An arginine on a loop of Blc, an outer membrane lipoprotein from Alphaproteobacteria, stands out at this binding site, a positive charge beside leucines and phenylalanines. The starting design against it was an 87-residue helical minibinder. All structures and changes in binding described here were predicted by computation, and none was checked by measurement.

Target sequence: MSHYRGKWLEIGRTPMRLTDGCVAGYSIYKPGASPDQVLVEDGCREGSPNGKPKTIEGVGTLKDSKTTKAKLHVRYPLFFTFDYWVLYNSPDRTWFISATPDMENLWIYSRSVPSKAKLAVMVKKARALGYDTSKLEFPEF

Starting binder: GIYLNFEDVIFEYLKMDGKPSEELLERVLDILEDNADLPDRTIERMLMSLGVSRRTAERMVYALRYFLKKLGEDGFMAKAEARKARR

Backbone model:
Amino acid sequence: MSHYRGKWLEIGRTPMRLTDGCVAGYSIYKPGASPDQVLVEDGCREGSPNGKPKTIEGVGTLKDSKTTKAKLHVRYPLFFTFDYWVLYNSPDRTWFISATPDMENLWIYSRSVPSKAKLAVMVKKARALGYDTSKLEFPEF
Amino acid sequence: GIYLNFEDVIFEYLKMDGKPSEELLERVLDILEDNADLPDRTIERMLMSLGVSRRTAERMVYALRYFLKKLGEDGFMAKAEARKARR
């Protein structure tokens, strides 16, 4: 469960309307009311790293809590839900790639802002997973 | 993750209603932002007159109240004024 604890930086993403204009993005995971529940805070800054903060809280449920713990279903306010599937975990557990099941949206999460060389490794992994990485955004921090 | 702002939420609701029109979005936002002090059902009827389904109008008013609470009236109206200045 250490994966679903603490803060992850959203260092890369596919473009989508619900993330447009947001930079310095993050997700914070905390334990929920049951072993398969994960409390989620998604946050960012509007327009620049010094911009107005935006946050939203969701309640996540691990669909595979007894096995891989890689499939998180999040219920957000305002009738939005998302399924996040972990497609790759780095061996040192410092970054991972998550995507929607339909392969339309992908996120790269890291414990820290990567070096240029490390970012290239992350992007190469996303490409190997079948994504068109020319469309990826890499928001400021 | 995702990051909700009012304009994007309203557009997603229009998409769910089968009406992904930027022109309709602007008209819907004007109704919601300019009439926030009116009763929910009054605003819903105004939205429905633009062709928005009842269920979608109800969701839009719910989102209006959500963002008014989250941002405060001054914060919400500042974003509304910024939107109008961009057009």

The binder's N-terminal tail lay against the target's strands, while helices 1 and 4 met the target loop carrying Leu78 and Phe79. Each variant was compared with the parent sequence, the best design up to that point. All substitutions were in the binder.

## Variant 1

Asp8Asn with Met16Arg, both in helix 1, was favored by the calculation and became the parent sequence. Asn8 traded a salt bridge with target Arg17 for hydrogen bonds to that residue's side chain and backbone. Arg16 packed on target Phe80, as methionine had, and added a hydrogen bond to the Phe79 backbone. Either change could have supplied the gain.

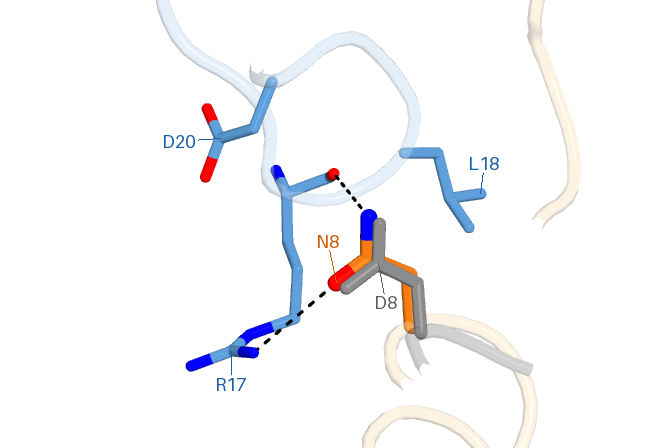
Asp8Asn near target Arg17, Leu18 and Asp20, with the old side chain gray, the new one orange and target residues blue. The close-ups each come from a single predicted structure, whose polar contacts are dashed; the discussion ignores those that don't recur across predictions.

## Variant 2

Glu22Met in helix 2 and Arg59Thr in helix 4 left the ranking about level, and the parent stayed. Met22 only grazed target Arg17, where glutamate had formed a salt bridge, while Thr59 still rested against target Phe79. The salt bridge appeared dispensable.

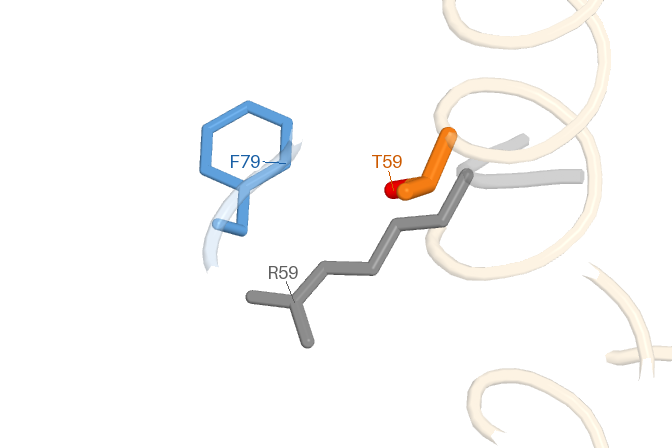
Arg59Thr beside target Phe79.

## Variant 3

Pairing Glu22Met with Lys70Arg made little difference to predicted binding and was not adopted. The salt bridge to target Arg17 disappeared again. In helix 4, Arg70 reproduced lysine's hydrogen bond to the target Thr55 backbone, consistent with either long, basic donor serving there.

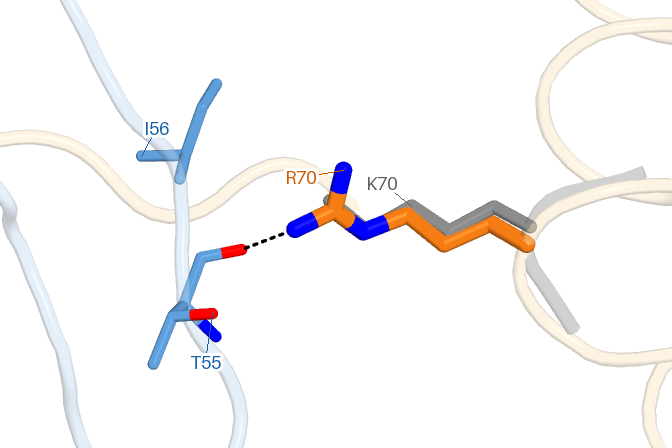
Lys70Arg with target Thr55 and Ile56.

## Variant 4

With Leu25Tyr in helix 2 and Ala63Met in helix 4, the modelled interface deteriorated. Met63 packed on target Leu78, which alanine had scarcely reached, but Tyr25 lost leucine's marginal contact with target Arg17. Binder Asn8 and Glu22 also lost their polar bonds to that arginine. The larger side chains may have shifted the helices, and both were discarded.

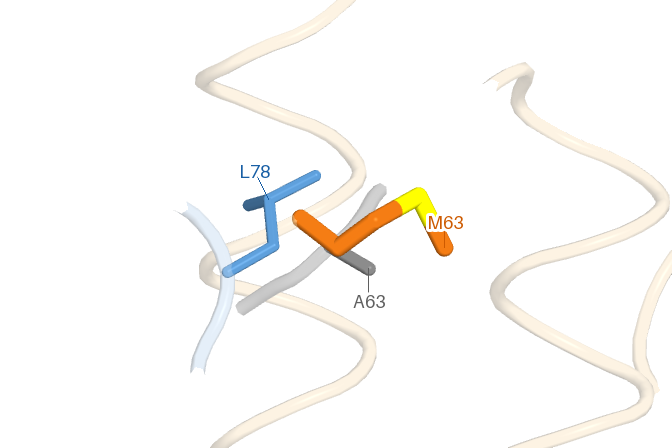
Ala63Met next to target Leu78.

## Variant 5

Val9Thr and Glu12Val, in helix 1, were predicted to boost binding, and both were carried forward. Their partners on the target were unchanged: Leu78 and Phe80 for position 9, Leu18 and Phe80 for position 12. Removing a charge from this hydrophobic patch plausibly helped, although neither substitution was tested alone.

Elsewhere, the backbone of binder Tyr3 gained a hydrogen bond to target Lys54. Binder Asn8 gave up its hydrogen bonds to target Arg17 and settled against Leu18.

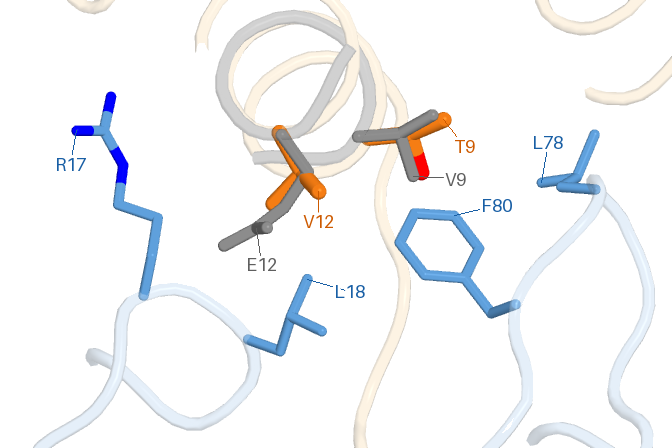
Glu12Val and Val9Thr among target Arg17, Leu18, Leu78 and Phe80.

## Variant 6

The tail substitutions Ile2Leu and Tyr3Met ranked far worse and were dropped. Leu2 kept isoleucine's contacts with target Leu18, Tyr76 and Phe82. Met3, however, shifted toward target Thr55 and Ile56, losing tyrosine's hydrogen bonds to Glu10, Lys54 and the Leu18 backbone. Binder Gly1 also let go of target Trp107. Methionine lacks a polar ring, which may have left the tail poorly anchored.

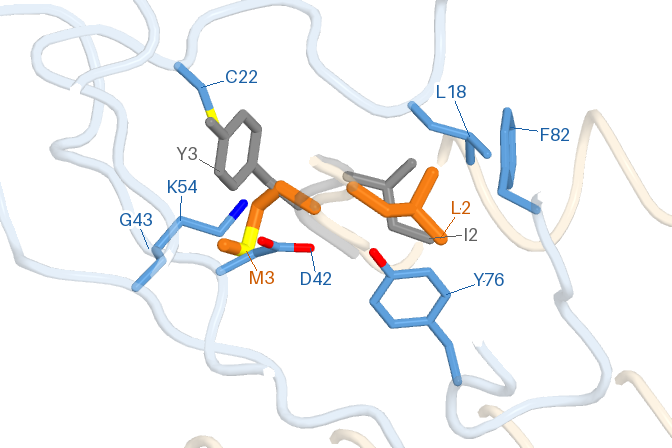
Tyr3Met and Ile2Leu with target Leu18, Cys22, Asp42, Gly43, Lys54, Tyr76 and Phe82.

## Variant 7

Asn8Asp with Leu71Asp was computed to be unfavorable, so the parent was kept. Asp8 restored the salt bridge to target Arg17, but binder positions 8 and 12 both came away from target Leu18. Position 71, in helix 4, had no lasting target contact before or after, so any cost there was probably indirect.

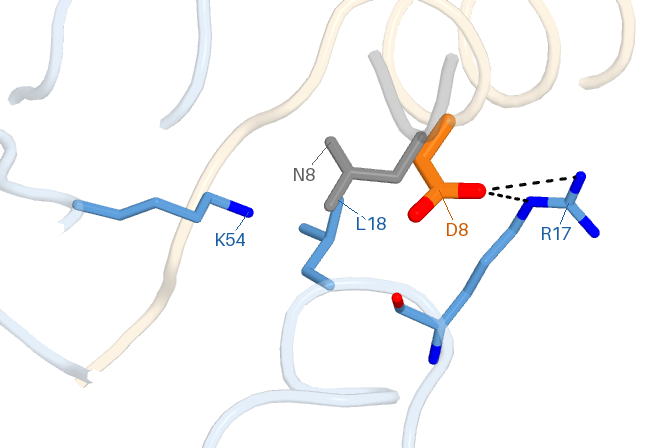
Asn8Asp with target Arg17, Leu18 and Lys54.

## Variant 8

The calculation was indifferent to Phe11Trp with Arg16Trp, and neither helix 1 change was retained. Trp11 lay against target Arg17 as phenylalanine had. Trp16 lost arginine's hydrogen bond to the target Phe79 backbone but packed on both Phe79 and Phe80, so aromatic contact may have made up the difference.

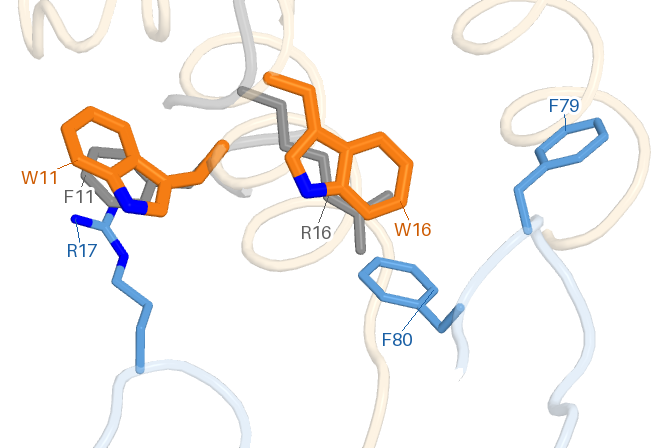
Arg16Trp and Phe11Trp beside target Arg17, Phe79 and Phe80.

## Variant 9

Ile2Met in the tail and Glu7Phe in helix 1 were strongly disfavored and set aside. Met2 reached target Phe80 but left Leu18, and the neighboring binder Gly1 and Tyr3 lost backbone hydrogen bonds to target Trp107, Leu18 and Lys54. Isoleucine's branched shape may have held the tail in register. Phe7 made no stable contact, whereas glutamate had brushed target Arg17.

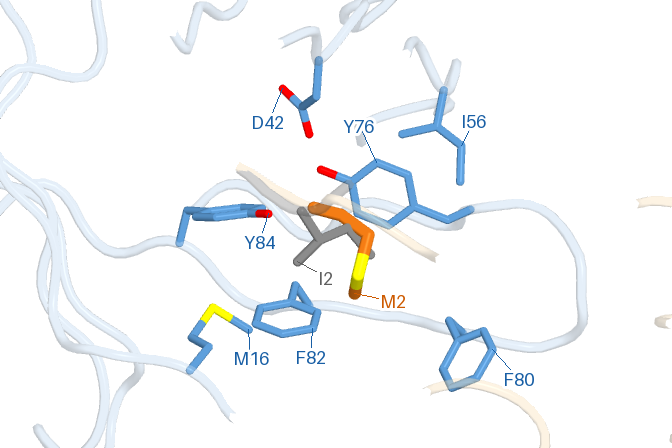
Ile2Met among target Met16, Asp42, Ile56, Tyr76, Phe80, Phe82 and Tyr84.

## Variant 10

Combining Asn8Asp with Val12Lys was predicted to diminish binding sharply, and the parent stood. Asp8 again paired with target Arg17 and left Leu18. Lys12 kept valine's contact with target Phe80 but not with Leu18. Like the original glutamate, it put a charge on a hydrophobic surface, and repulsion from target Arg17 may have added to the cost.

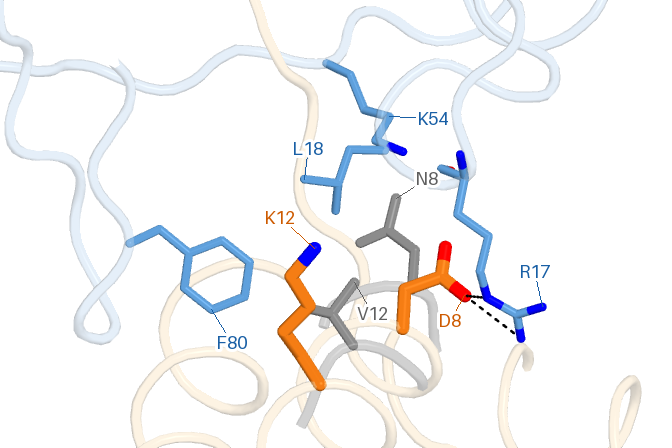
Asn8Asp and Val12Lys with target Arg17, Leu18, Lys54 and Phe80.

## Variant 11

Ala63Tyr with Lys79Leu ranked far worse and was rejected. The complex could not be modelled with confidence, leaving the new contacts unknown. In the parent, Ala63 sat at the edge of target Leu78, where a tyrosine may not have fitted, and binder Lys79 in helix 5 formed a salt bridge with target Glu46 that leucine could not make.

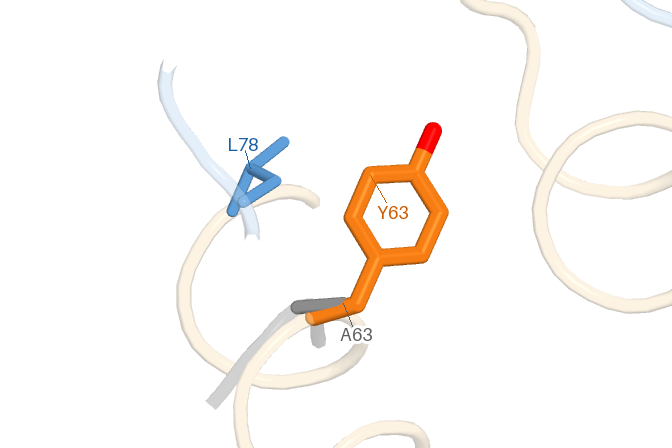
Ala63Tyr near target Leu78.

## Variant 12

After the tail substitutions Leu4His and Asn5Tyr, the modelled interface deteriorated markedly, and neither was kept. His4 put a polar ring in leucine's place among target Ile56, Leu78 and Phe80. Tyr5 packed on target Cys22, Glu46 and Lys54, where asparagine had only skimmed Lys54. The added packing may have displaced the tail, since binder Gly1 and Tyr3 lost hydrogen bonds to target Trp107 and Lys54, respectively.

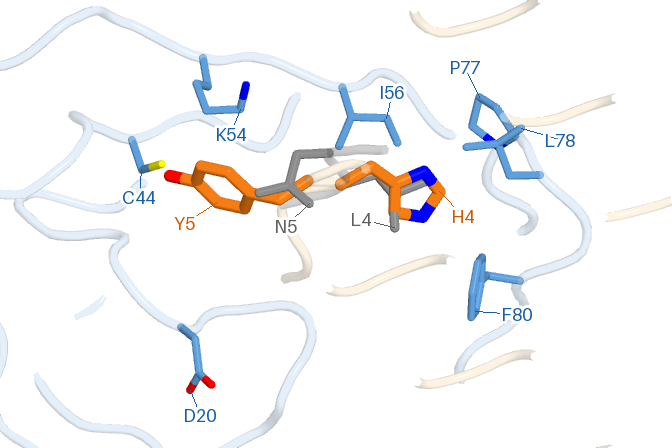
Leu4His and Asn5Tyr with target Asp20, Cys44, Lys54, Ile56, Pro77, Leu78 and Phe80.

## Variant 13

Arg16Ser and Arg59Glu were disfavored by the calculation and went no further. Ser16 lost arginine's hold on target Phe79 and Phe80, while Glu59 still packed on Phe79. Methionine, arginine and tryptophan at position 16 had all reached Phe80, so serine was probably too short, although the new negative charge at 59 could also have mattered.

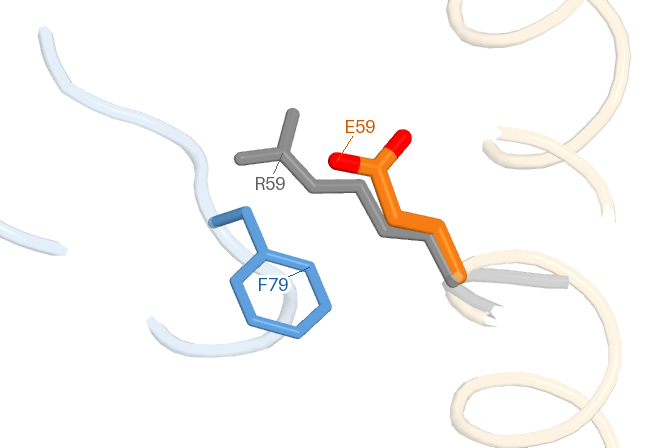
Arg59Glu against target Phe79.

## Variant 14

Tyr3His with Leu25Val ranked about the same as the parent, which remained in place. Unlike methionine, His3 preserved the hydrogen bonds to target Glu10, Leu18 and Lys54 and most of tyrosine's packing, suggesting that a polar aromatic ring suited this spot. Val25, like leucine, made only glancing contact with target Arg17.

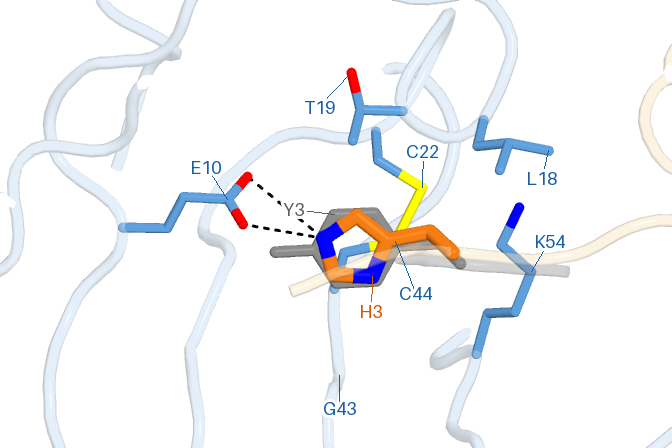
Tyr3His among target Glu10, Leu18, Thr19, Cys22, Gly43, Cys44 and Lys54.

## Variant 15

Gly1Tyr with Tyr66Ala was computed to be highly unfavorable and was abandoned. No reliable binding arrangement emerged. The parent's Gly1 backbone had hydrogen-bonded to target Glu10, Trp107 and Tyr109, probably with little room for a side chain. In helix 4, Ala66 lacked the ring that had covered target Pro77 and Leu78. Either could explain the result.

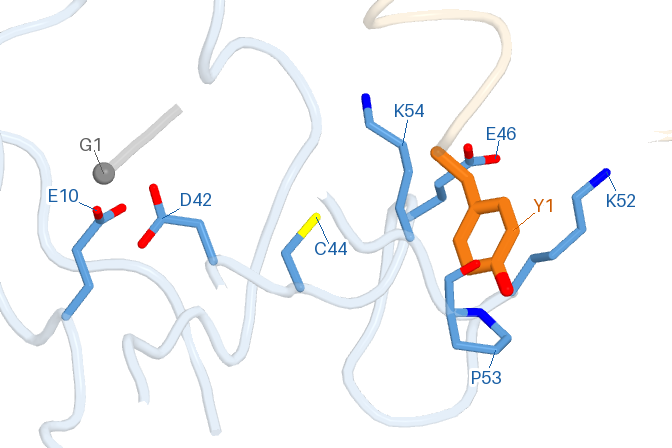
Gly1Tyr overlaid on the parent's pose, with target Glu10, Asp42, Cys44, Glu46, Lys52, Pro53 and Lys54.

## Variant 16

Predicted binding fell steeply with Tyr13Asp and Leu25Thr, so the parent was retained. In helix 1, Tyr13 had packed on target Phe80 and hydrogen-bonded to the Leu78 backbone, and the short, charged aspartate did neither. This seemed the likelier cause, although Thr25, which drifted from target Arg17, may also have weakened the binder's fold.

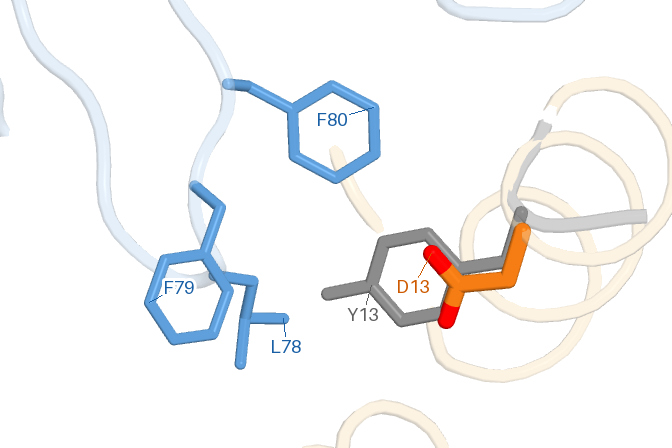
Tyr13Asp beside target Leu78, Phe79 and Phe80.

## Variant 17

Glu7Leu with Val12Ile, both in helix 1, ranked far worse and was not taken up. The binder could not be placed dependably, and the parent's contacts offered no clear explanation. Isoleucine may have crowded valine's spot against target Leu18 and Phe80. Alternatively, Glu7 may have mattered more than its faint contact with target Arg17 implied, since both variants that made it hydrophobic fared badly.

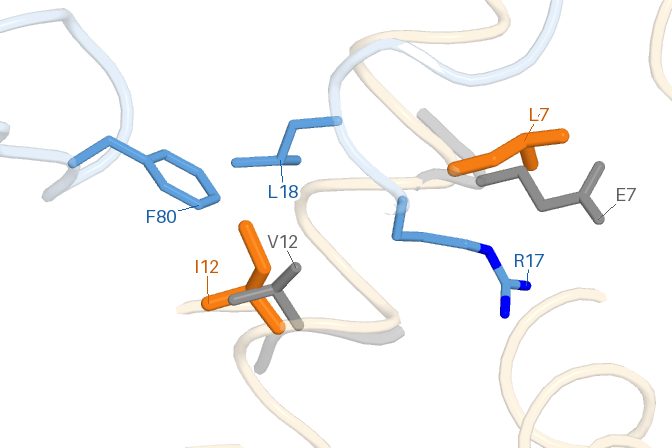
Val12Ile and Glu7Leu overlaid on the parent's pose, with target Arg17, Leu18 and Phe80.

## The resulting design

Variant 5 was the best overall, carrying Asp8Asn, Val9Thr, Glu12Val and Met16Arg. It ranked far better than the starting design, and its interface was predicted with confidence.

Final binder: GIYLNFENTIFVYLKRDGKPSEELLERVLDILEDNADLPDRTIERMLMSLGVSRRTAERMVYALRYFLKKLGEDGFMAKAEARKARR

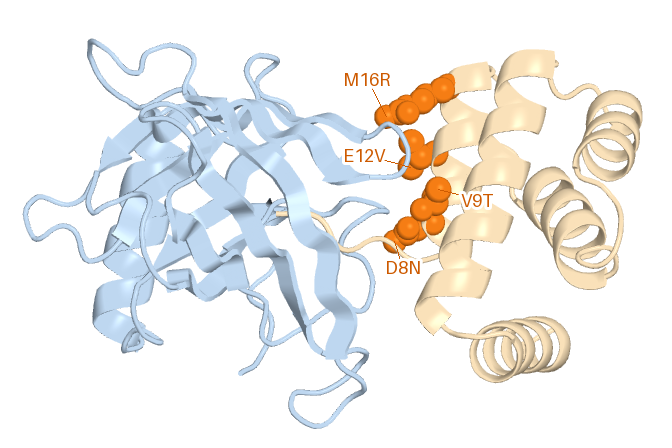
The whole final complex, with the target pale blue, the binder pale orange and side chains that differ from the start as orange spheres.

## What the predictions favored

Because substitutions came in pairs, these preferences are inferences. The predictions favored an undisturbed binder tail: glycine at 1 near target Glu10, Trp107 and Tyr109, isoleucine at 2 against target Leu18, Tyr76 and Phe82, tyrosine or histidine at 3, and leucine at 4.

Along helix 1, facing target Arg17, Leu18 and Leu78 to Phe80, they favored neutral asparagine at 8, small uncharged residues at 9 and 12, tyrosine at 13, and a long or aromatic side chain at 16. Helix 4 completed the interface, with binder Tyr62, Tyr66 and Phe67 on target Leu78 and a basic residue at 70 reaching the target Thr55 backbone.

The calculations argued against bulk at binder positions 1, 5 and 63, charge at 12, hydrophobic residues at 7, and short side chains at 13, 16 and 66. Salt bridges to target Arg17 brought no evident advantage, and the better-ranked designs kept the tail anchored and the target's hydrophobic patch covered.